User: What surface of the target does this nanobody cover? The target is a TIGR03757 family integrating conjugative element protein from Betaproteobacteria.

Target: MLMHKPTTESNRQLARARRMPWLAGWILAASVHAQPASTDLYRGITKVEVFANSAMVITGGEPLRYQLAIYRLDALKNVEAAINQRLPKTEAAARAYFQANQAEIKKQITPHVLSAANGIALARHYKIDRLPAIVVDGANVIYGVPDVPQALALVQQHRAAAAKR

Starting binder: EVQLVESGGGVVQPGGSLRLSCAASGFTISKPYLYWYRQAAGIERELIAAILLNGFTFYVDSVKGRFTISRDNSENTMYLQMNSLRAEDTGLYYCATQNPSRGVYDNYYWGQGTLVTVSS

Modelled complex:
């Protein structure tokens, strides 16, 4: 216990937990719940880290409620493509353009290099092996759920079940 | 079977130099993004240097002017020349690459790391 941190494999056991039917349960949930801790979506949530590529639509992030980071692991490729689109058509002219504009190009790409590299290093740390992935509080990993509130609901269900044990 | 193997780490005094090597197999290093990371005890890995677009190089501020990243396509090997080493450069150094054949950066490859210790 004292030496083992959660791995991607143990966190992956949470990845397939079912979605909560939010709307249909509100009226009925009020009549059945004696322990409403699992219905508090934000209880104990401090940090949410999302891992995705640029094509994935991530919804429902709430950076005013918790620390939120969204890592687009292909972000540098997209910035480079945008720069390349503006380049002169010949290789010689493009090289001259890079040399003349090196400082501005570095300024444009630096935040994306840092963000992508940091996201990739964190994905390695969490042993992320598919996208999208949402990591909650550095511990719970949810795969295949691009909606942050849905991922949080799954984490709260898991935490409530663990507390009863 | 992508593999990266770092070497060249060791113990060196402050102000000294080391050259790290990252030998690649299972792919060619001429096209992918190439990175060096370092990890000091108790902190997360940090990017320190990269080879990007058209050989364009990137360095974080803490190593600019002291470290030089390079590659030798004929040896399929990337290097990190580290000069003017400081105690805070102590750590485990990893090379890394992103697999360009997938188009998505979900197959990020790492070496096992080589230890650099800067101590008096």
């Amino acid at each position: 216990m004292l030496m083992h941190k959660p791995t991607t494999e143990s966190n992956r056991q949470l990845a397939r937990a079912r979605r909560m039917p939010w709307l249909a349960g509100w009226i009925l949930a009020a009549s059945v719940h004696a322990q409403p801790a699992s219905t508090d979506l934000y209880r104990g949530i401090t940090k949410v880290e999302v891992f995705a590529n640029s094509a994935m639509v991530i919804t429902g992030g709430e950076p005013l409620r918790y620390q939120l980071a969204i890592y687009r692991l292909d972000a540098l490729k997209n910035v480079e493509a945008a720069i390349n689109q503006r380049l002169p058509k010949t290789e010689a002219a493009a090289r001259a353009y890079f040399q003349a504009n090196q400082a501005e190009i570095k300024k444009q790409i630096t935040p994306h290099v840092l963000s992508a590299a940091n996201g990739i290093a964190l994905a390695r740390h969490y042993k992320i092996d598919r996208l999208p992935a949402i990591v909650v509080d550095g511990a719970n990993v949810i795969y295949g759920v691009p909606d942050v509130p849905q991922a949080l609901a799954l984490v709260q269900q898991h935490r409530a079940a663990a507390a009863k044990r | 079977e992508v593999q990266l193997v770092e070497s060249g780490g060791g113990v060196v005094q402050p102000g000294g130099s080391l050259r790290l090597s990252c030998a690649a197999s299972g792919f060619t290093i001429s096209k992918p993004y190439l990175y060096w990371y370092r990890q000091a005890a108790g902190i997360e890995r940090e990017l320190i240097a990269a080879i990007l677009l058209n050989g364009f190089t990137f360095y974080v501020d803490s190593v600019k002017g002291r470290f030089t990243i390079s590659r030798d396509n004929s040896e399929n090997t990337m290097y990190l020349q580290m000069n003017s080493l400081r105690a805070e450069d102590t750590g485990l150094y990893y090379c890394a690459t992103q697999n360009p054949s997938r188009g998505v950066y979900d197959n990020y490859y790492w070496g096992q790391g080589t230890l650099v210790t800067v101590s008096s």

Reply: It covers a mostly helical surface with adjoining loops, where hydrophobic side chains lie among charged ones. All structures here are modeled and all binding outcomes predicted from them, with nothing measured. Numbering runs sequentially along each chain, not by an antibody scheme. Each design is compared with the parent, the best so far.

User: Does Y105L in CDR3 weaken or strengthen the association?

Reply: It greatly strengthens predicted binding. The binder's Tyr105 rests against target Leu73 and Asp74, whereas leucine meets another loop, at Asp129, Arg130 and Leu131. A smaller, nonaromatic side chain may fit that loop better. This becomes the parent.

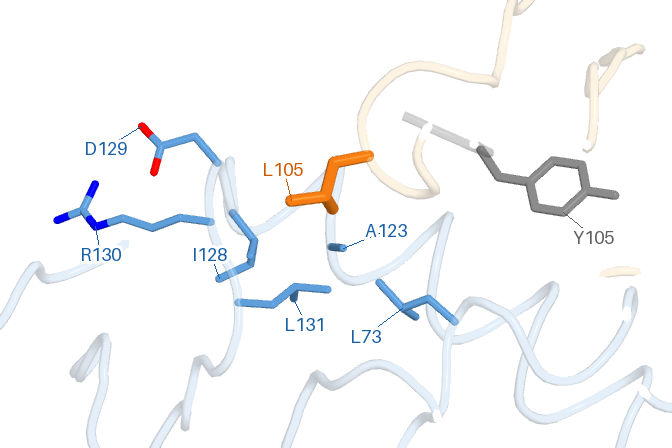
Y105L, with the old binder laid onto the new pose, shows the old side chain in gray, the new in orange and target residues including Leu73 and Leu131 in blue. Each close-up shows one of several predicted models, with close polar atoms joined by dashes; the discussion ignores those that don't recur across predictions.

User: Does L105V push affinity up or down?

Reply: Far down, by prediction. Valine keeps target Asp129 and Leu131 but loses Arg130, and the pose shifts, costing binder Leu47 its backbone hydrogen bond to target Asn118. Valine is probably too short, and leucine stays.

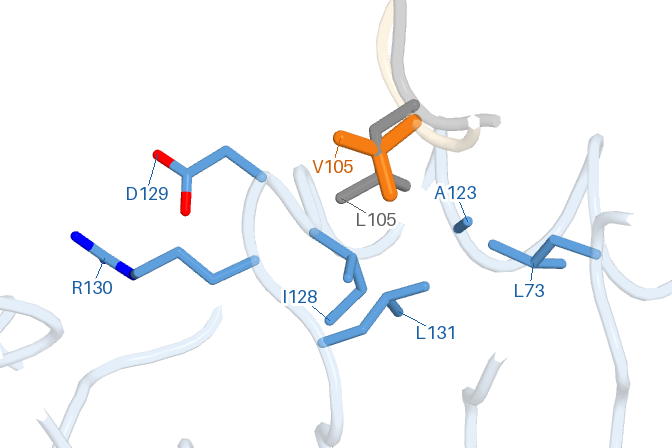
L105V is shown with target Asp129, Arg130 and Leu131.

User: Would Y108R in CDR3 bind less well than the parent?

Reply: Yes, it is predicted to bind far less well. Binder Tyr108 lies against target Ile120. The arginine design cannot be placed reliably, so its contacts offer no explanation, and it is dropped.

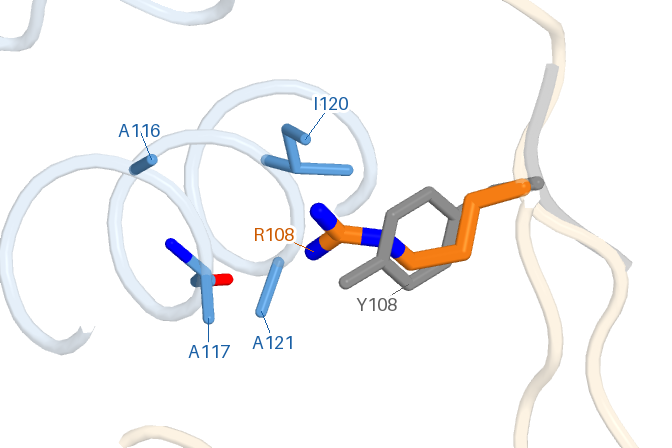
Y108R is laid onto the earlier pose beside target Ala117, Ile120 and Ala121.

User: Where does L53T+Y108D stand relative to the parent?

Reply: Ahead in predicted binding. In CDR2, Thr53 keeps leucine's backbone hydrogen bond to target Glu80 and replaces its packing with a side-chain hydrogen bond. In CDR3, Asp108 trades contact with target Ile120 for a salt bridge to Arg124. That positive charge might also explain arginine's result at binder position 108. Both substitutions carry forward, though neither can be credited alone.

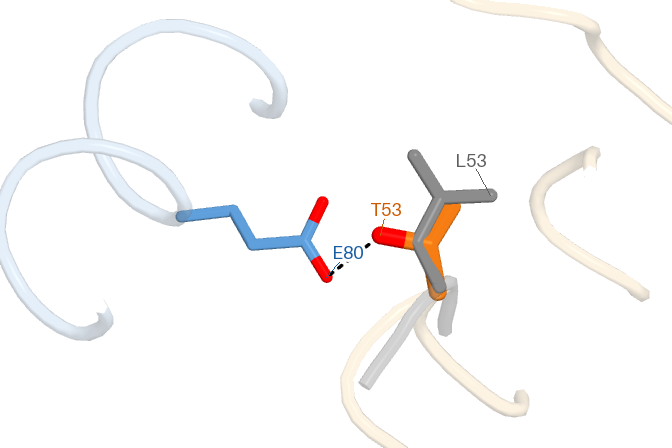
L53T is shown with target Glu80.

User: Does Y59H in CDR2 weaken or strengthen binding?

Reply: It strengthens it in the model. Both residues hydrogen-bond to target Lys106 through the backbone, so the local contact does not explain the gain. Elsewhere, binder Tyr35 picks up target Leu76, while binder Tyr33 loses its packing against target Glu80. His59 joins the parent.

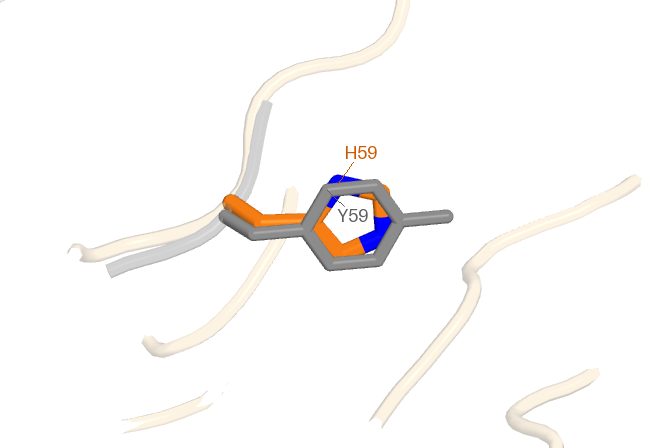
Y59H is shown with no target residue near enough to draw.

User: Which way does Y33P+D108I move affinity?

Reply: Sharply down, as predicted from the model. In CDR1, Tyr33 touches target Leu76 and hydrogen-bonds to Glu80 and the Lys77 backbone; proline makes no lasting contact. Binder Ile108 reaches target Ile120 but gives up the Arg124 salt bridge. Either loss could matter, and neither substitution is kept.

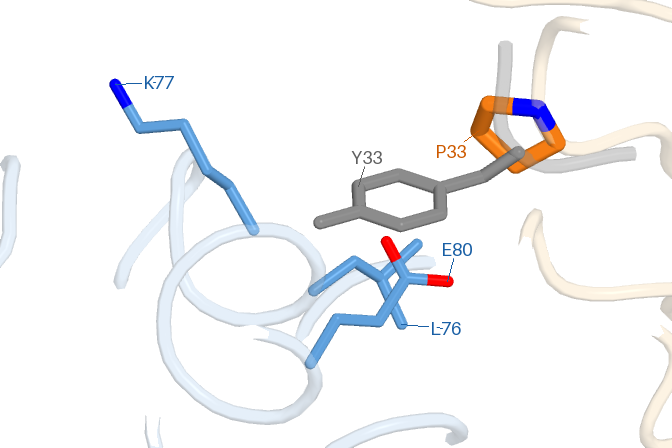
Y33P is shown with target Leu76, Lys77 and Glu80.

User: Would L52I+T53N bind less well than the parent?

Reply: Yes, its expected binding is much weaker. In CDR2, Leu52 sits against target Leu76 and Glu80, which isoleucine only grazes. Binder Asn53 loses threonine's hydrogen bonds to that glutamate, and neighboring Asn54 also lets go of it. This loop seems sensitive to side-chain shape. The parent stays.

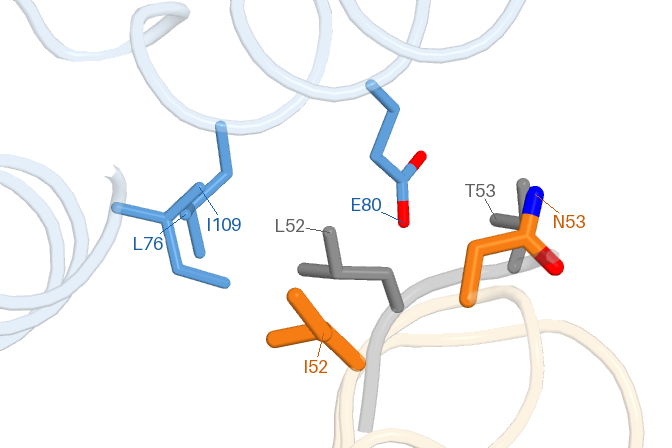
L52I+T53N is shown with target Leu76, Glu80 and Ile109.

User: Where does L52Y rank against the parent?

Reply: Far behind in computed binding. Tyrosine still meets target Leu76 and Glu80, but binder Tyr35 loses target Ala117 and Ile120, and binder Tyr33 loses its bond to the target's Lys77 backbone. The ring may disturb nearby CDR1, and Leu52 is retained.

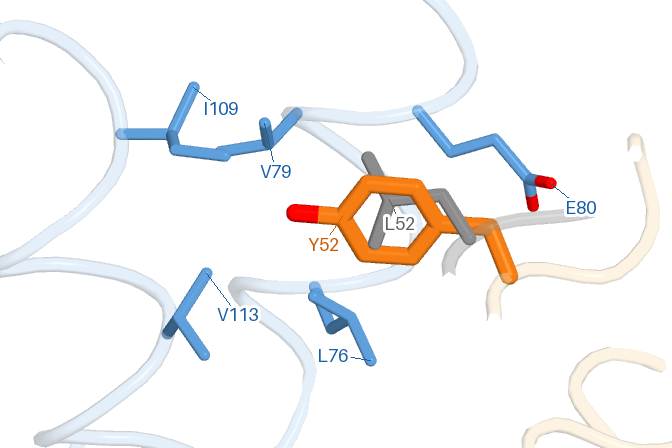
L52Y is shown with target Leu76, Val79 and Glu80.

User: Does F58L+Q98G weaken or strengthen the association?

Reply: It greatly weakens the modeled association. In CDR2, Phe58 spans target Lys106, Ile109, Thr110 and Val113, while leucine reaches only Thr110 and Val113. In CDR3, glycine removes Gln98's contact with target Ile120 and its hydrogen bond to the Leu73 backbone. Both smaller residues cover less surface, and both are dropped.

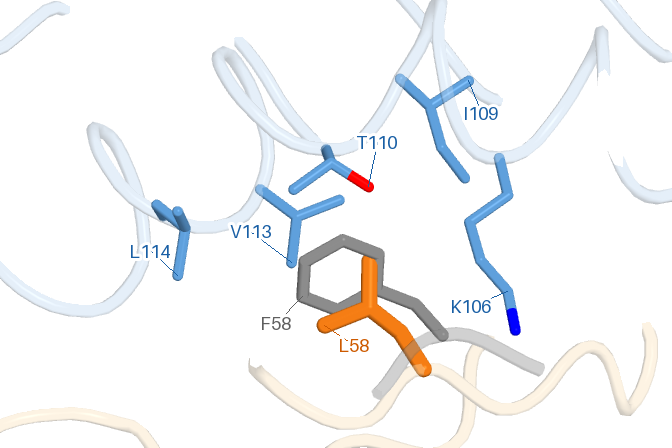
F58L is shown with target Lys106, Ile109, Thr110 and Val113.

User: Does N54T in CDR2 send affinity up or down?

Reply: Down, the prediction says. Binder Asn54 touches target Glu80 and Phe98 and hydrogen-bonds to Asn84. Threonine adds a hydrogen bond to Glu80 but loses Phe98 and Asn84, apparently a poor exchange. Asparagine stays.

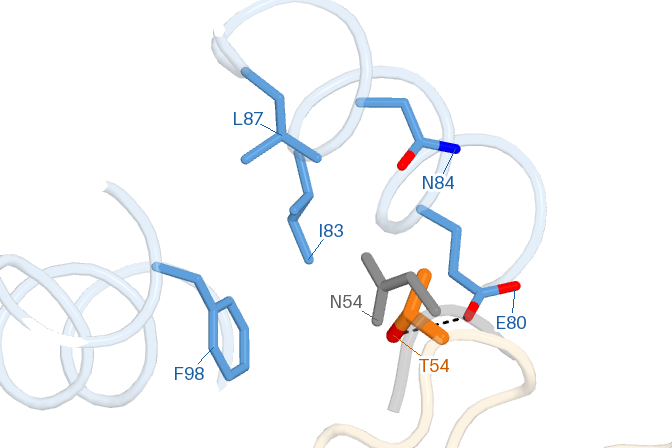
N54T is shown with target Glu80, Asn84 and Phe98.

User: Would A50G+F58L, both in CDR2, bind less well?

Reply: Yes, far less well in the model. Binder Ala50 only brushes target Val113, and glycine loses even that. Binder Leu58 keeps just Val113 from phenylalanine's broad patch. This again suggests the ring matters, but F58L is not isolated, and glycine may loosen the backbone. Neither is kept.

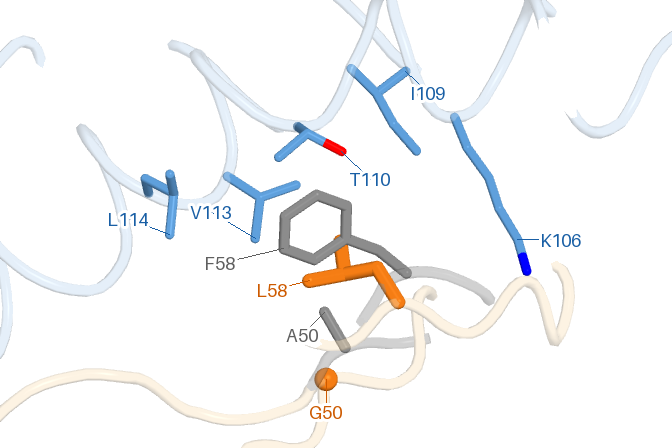
A50G+F58L is shown with target Ile109, Thr110 and Val113.

User: Where does F56H in CDR2 stand against the parent?

Reply: Far behind in predicted affinity. Binder Phe56 nestles among target Phe98, Gln102, Ile105, Lys106 and Ile109; histidine retains only Phe98 and Ile105. Its smaller, more polar ring probably suits this largely greasy patch poorly. Phenylalanine stays.

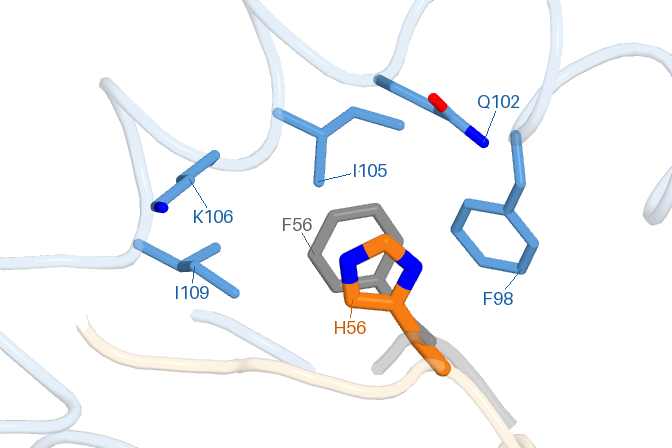
F56H is shown with target Phe98, Ile105 and Ile109.

User: Does Y33K weaken or strengthen binding?

Reply: It weakens predicted binding. Lysine keeps contact with target Leu76 and forms a salt bridge with Glu80, but lacks tyrosine's hydrogen bond to the Lys77 backbone. Binder Asn54 also loses its hold on target Glu80. The charge pair apparently cannot replace that network, so Tyr33 remains.

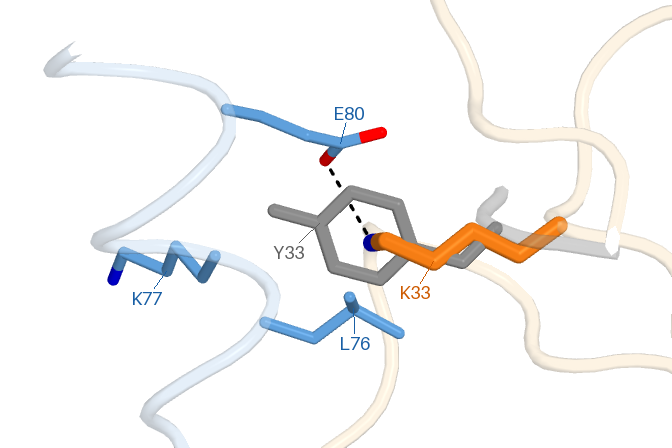
Y33K is shown with target Leu76, Lys77 and Glu80.

User: Does Y35H+L105W move affinity up or down?

Reply: Down, as computed. In CDR1, Tyr35 contacts target Leu76, Ala117 and Ile120, while histidine keeps only Leu76. Binder Trp105 retains target Asp129 and Leu131 but loses Leu73, Ile128, Arg130 and a backbone hydrogen bond to Arg124, all present in the current parent. Tryptophan may be too bulky, though either substitution could be responsible. Both are dropped.

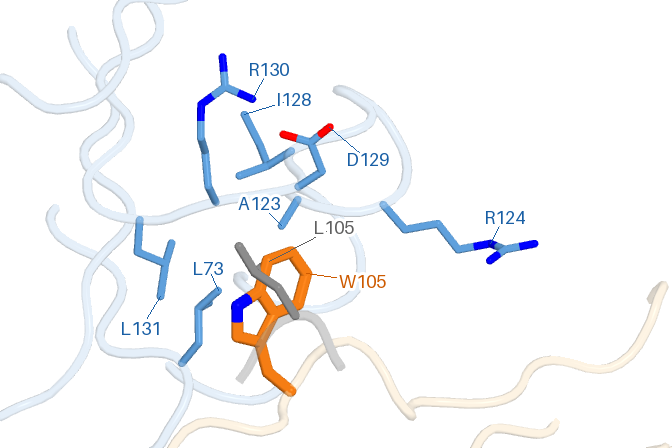
L105W is shown with target Leu73, Arg124, Asp129 and Leu131.

User: Would L52M+H59Y bind less well than the parent?

Reply: Yes, predicted binding is far weaker. Binder Met52 touches target Leu76 and Glu80 as leucine does. Binder Tyr59 loses the backbone hydrogen bond to target Lys106, and binder Thr57 loses its own to target Gln102. Undoing Y59H plausibly contributes, but methionine's share is unclear. The parent stands.

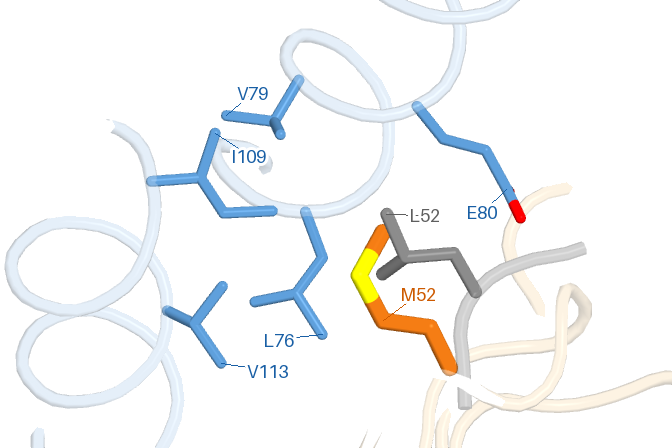
L52M is shown with target Leu76, Val79 and Glu80.

User: Where does N54R stand relative to the parent?

Reply: Behind in expected binding. Arginine still meets target Phe98 and hydrogen-bonds to Asn84, and it extends to Leu87, but it abandons Glu80. Taken with N54T, this suggests asparagine's advantage is engaging target Glu80 and Asn84 together. Asn54 stays in the binder.

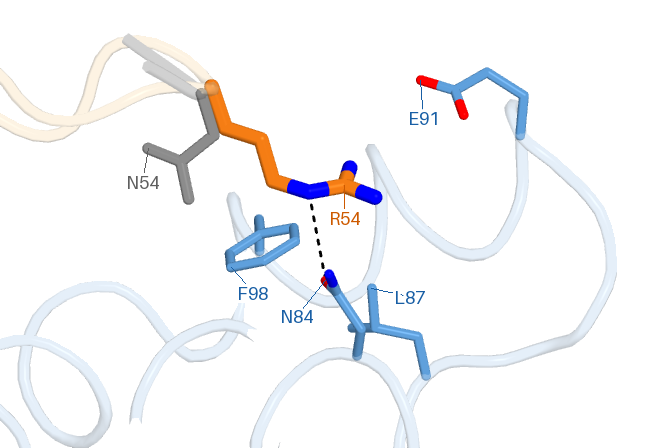
N54R, with the old binder laid onto the new pose, is shown with target Asn84, Leu87 and Phe98.

User: Which design is best overall?

Reply: The one carrying L53T+Y59H+Y105L+Y108D. It is predicted to bind far better than the start, and its interface is modeled with confidence.

Its sequence: EVQLVESGGGVVQPGGSLRLSCAASGFTISKPYLYWYRQAAGIERELIAAILTNGFTFHVDSVKGRFTISRDNSENTMYLQMNSLRAEDTGLYYCATQNPSRGVLDNDYWGQGTLVTVSS

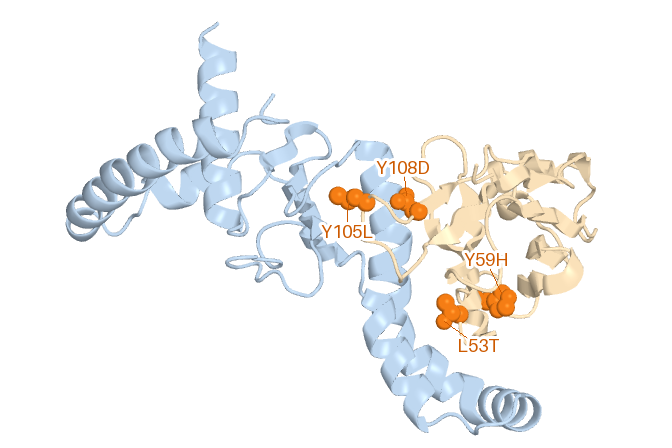
The whole complex shows the target in pale blue and the binder in pale orange, with side chains that differ from the start as orange spheres.

User: What does this target want from a binder?

Reply: The predictions favor phenylalanines at binder positions 56 and 58, covering the largely hydrophobic target surface from Phe98 to Val113. Around target Leu76 and Glu80, they favor packing from binder Leu52 and Tyr35, with hydrogen bonds from the uncharged Tyr33, Thr53 and Asn54. In CDR3, they favor a medium-sized aliphatic Leu105 against the target loop from Ile128 to Leu131, and an acidic Asp108 facing target Arg124, although that gain is shared with Thr53. Binder His59 is preferred without a clear structural reason.

They disfavor valine or tyrosine at binder position 105, arginine at 108, tyrosine at 52 and histidine at 56. They also weigh against trading an existing network for an attractive new contact, as Y33K, N54T and N54R do.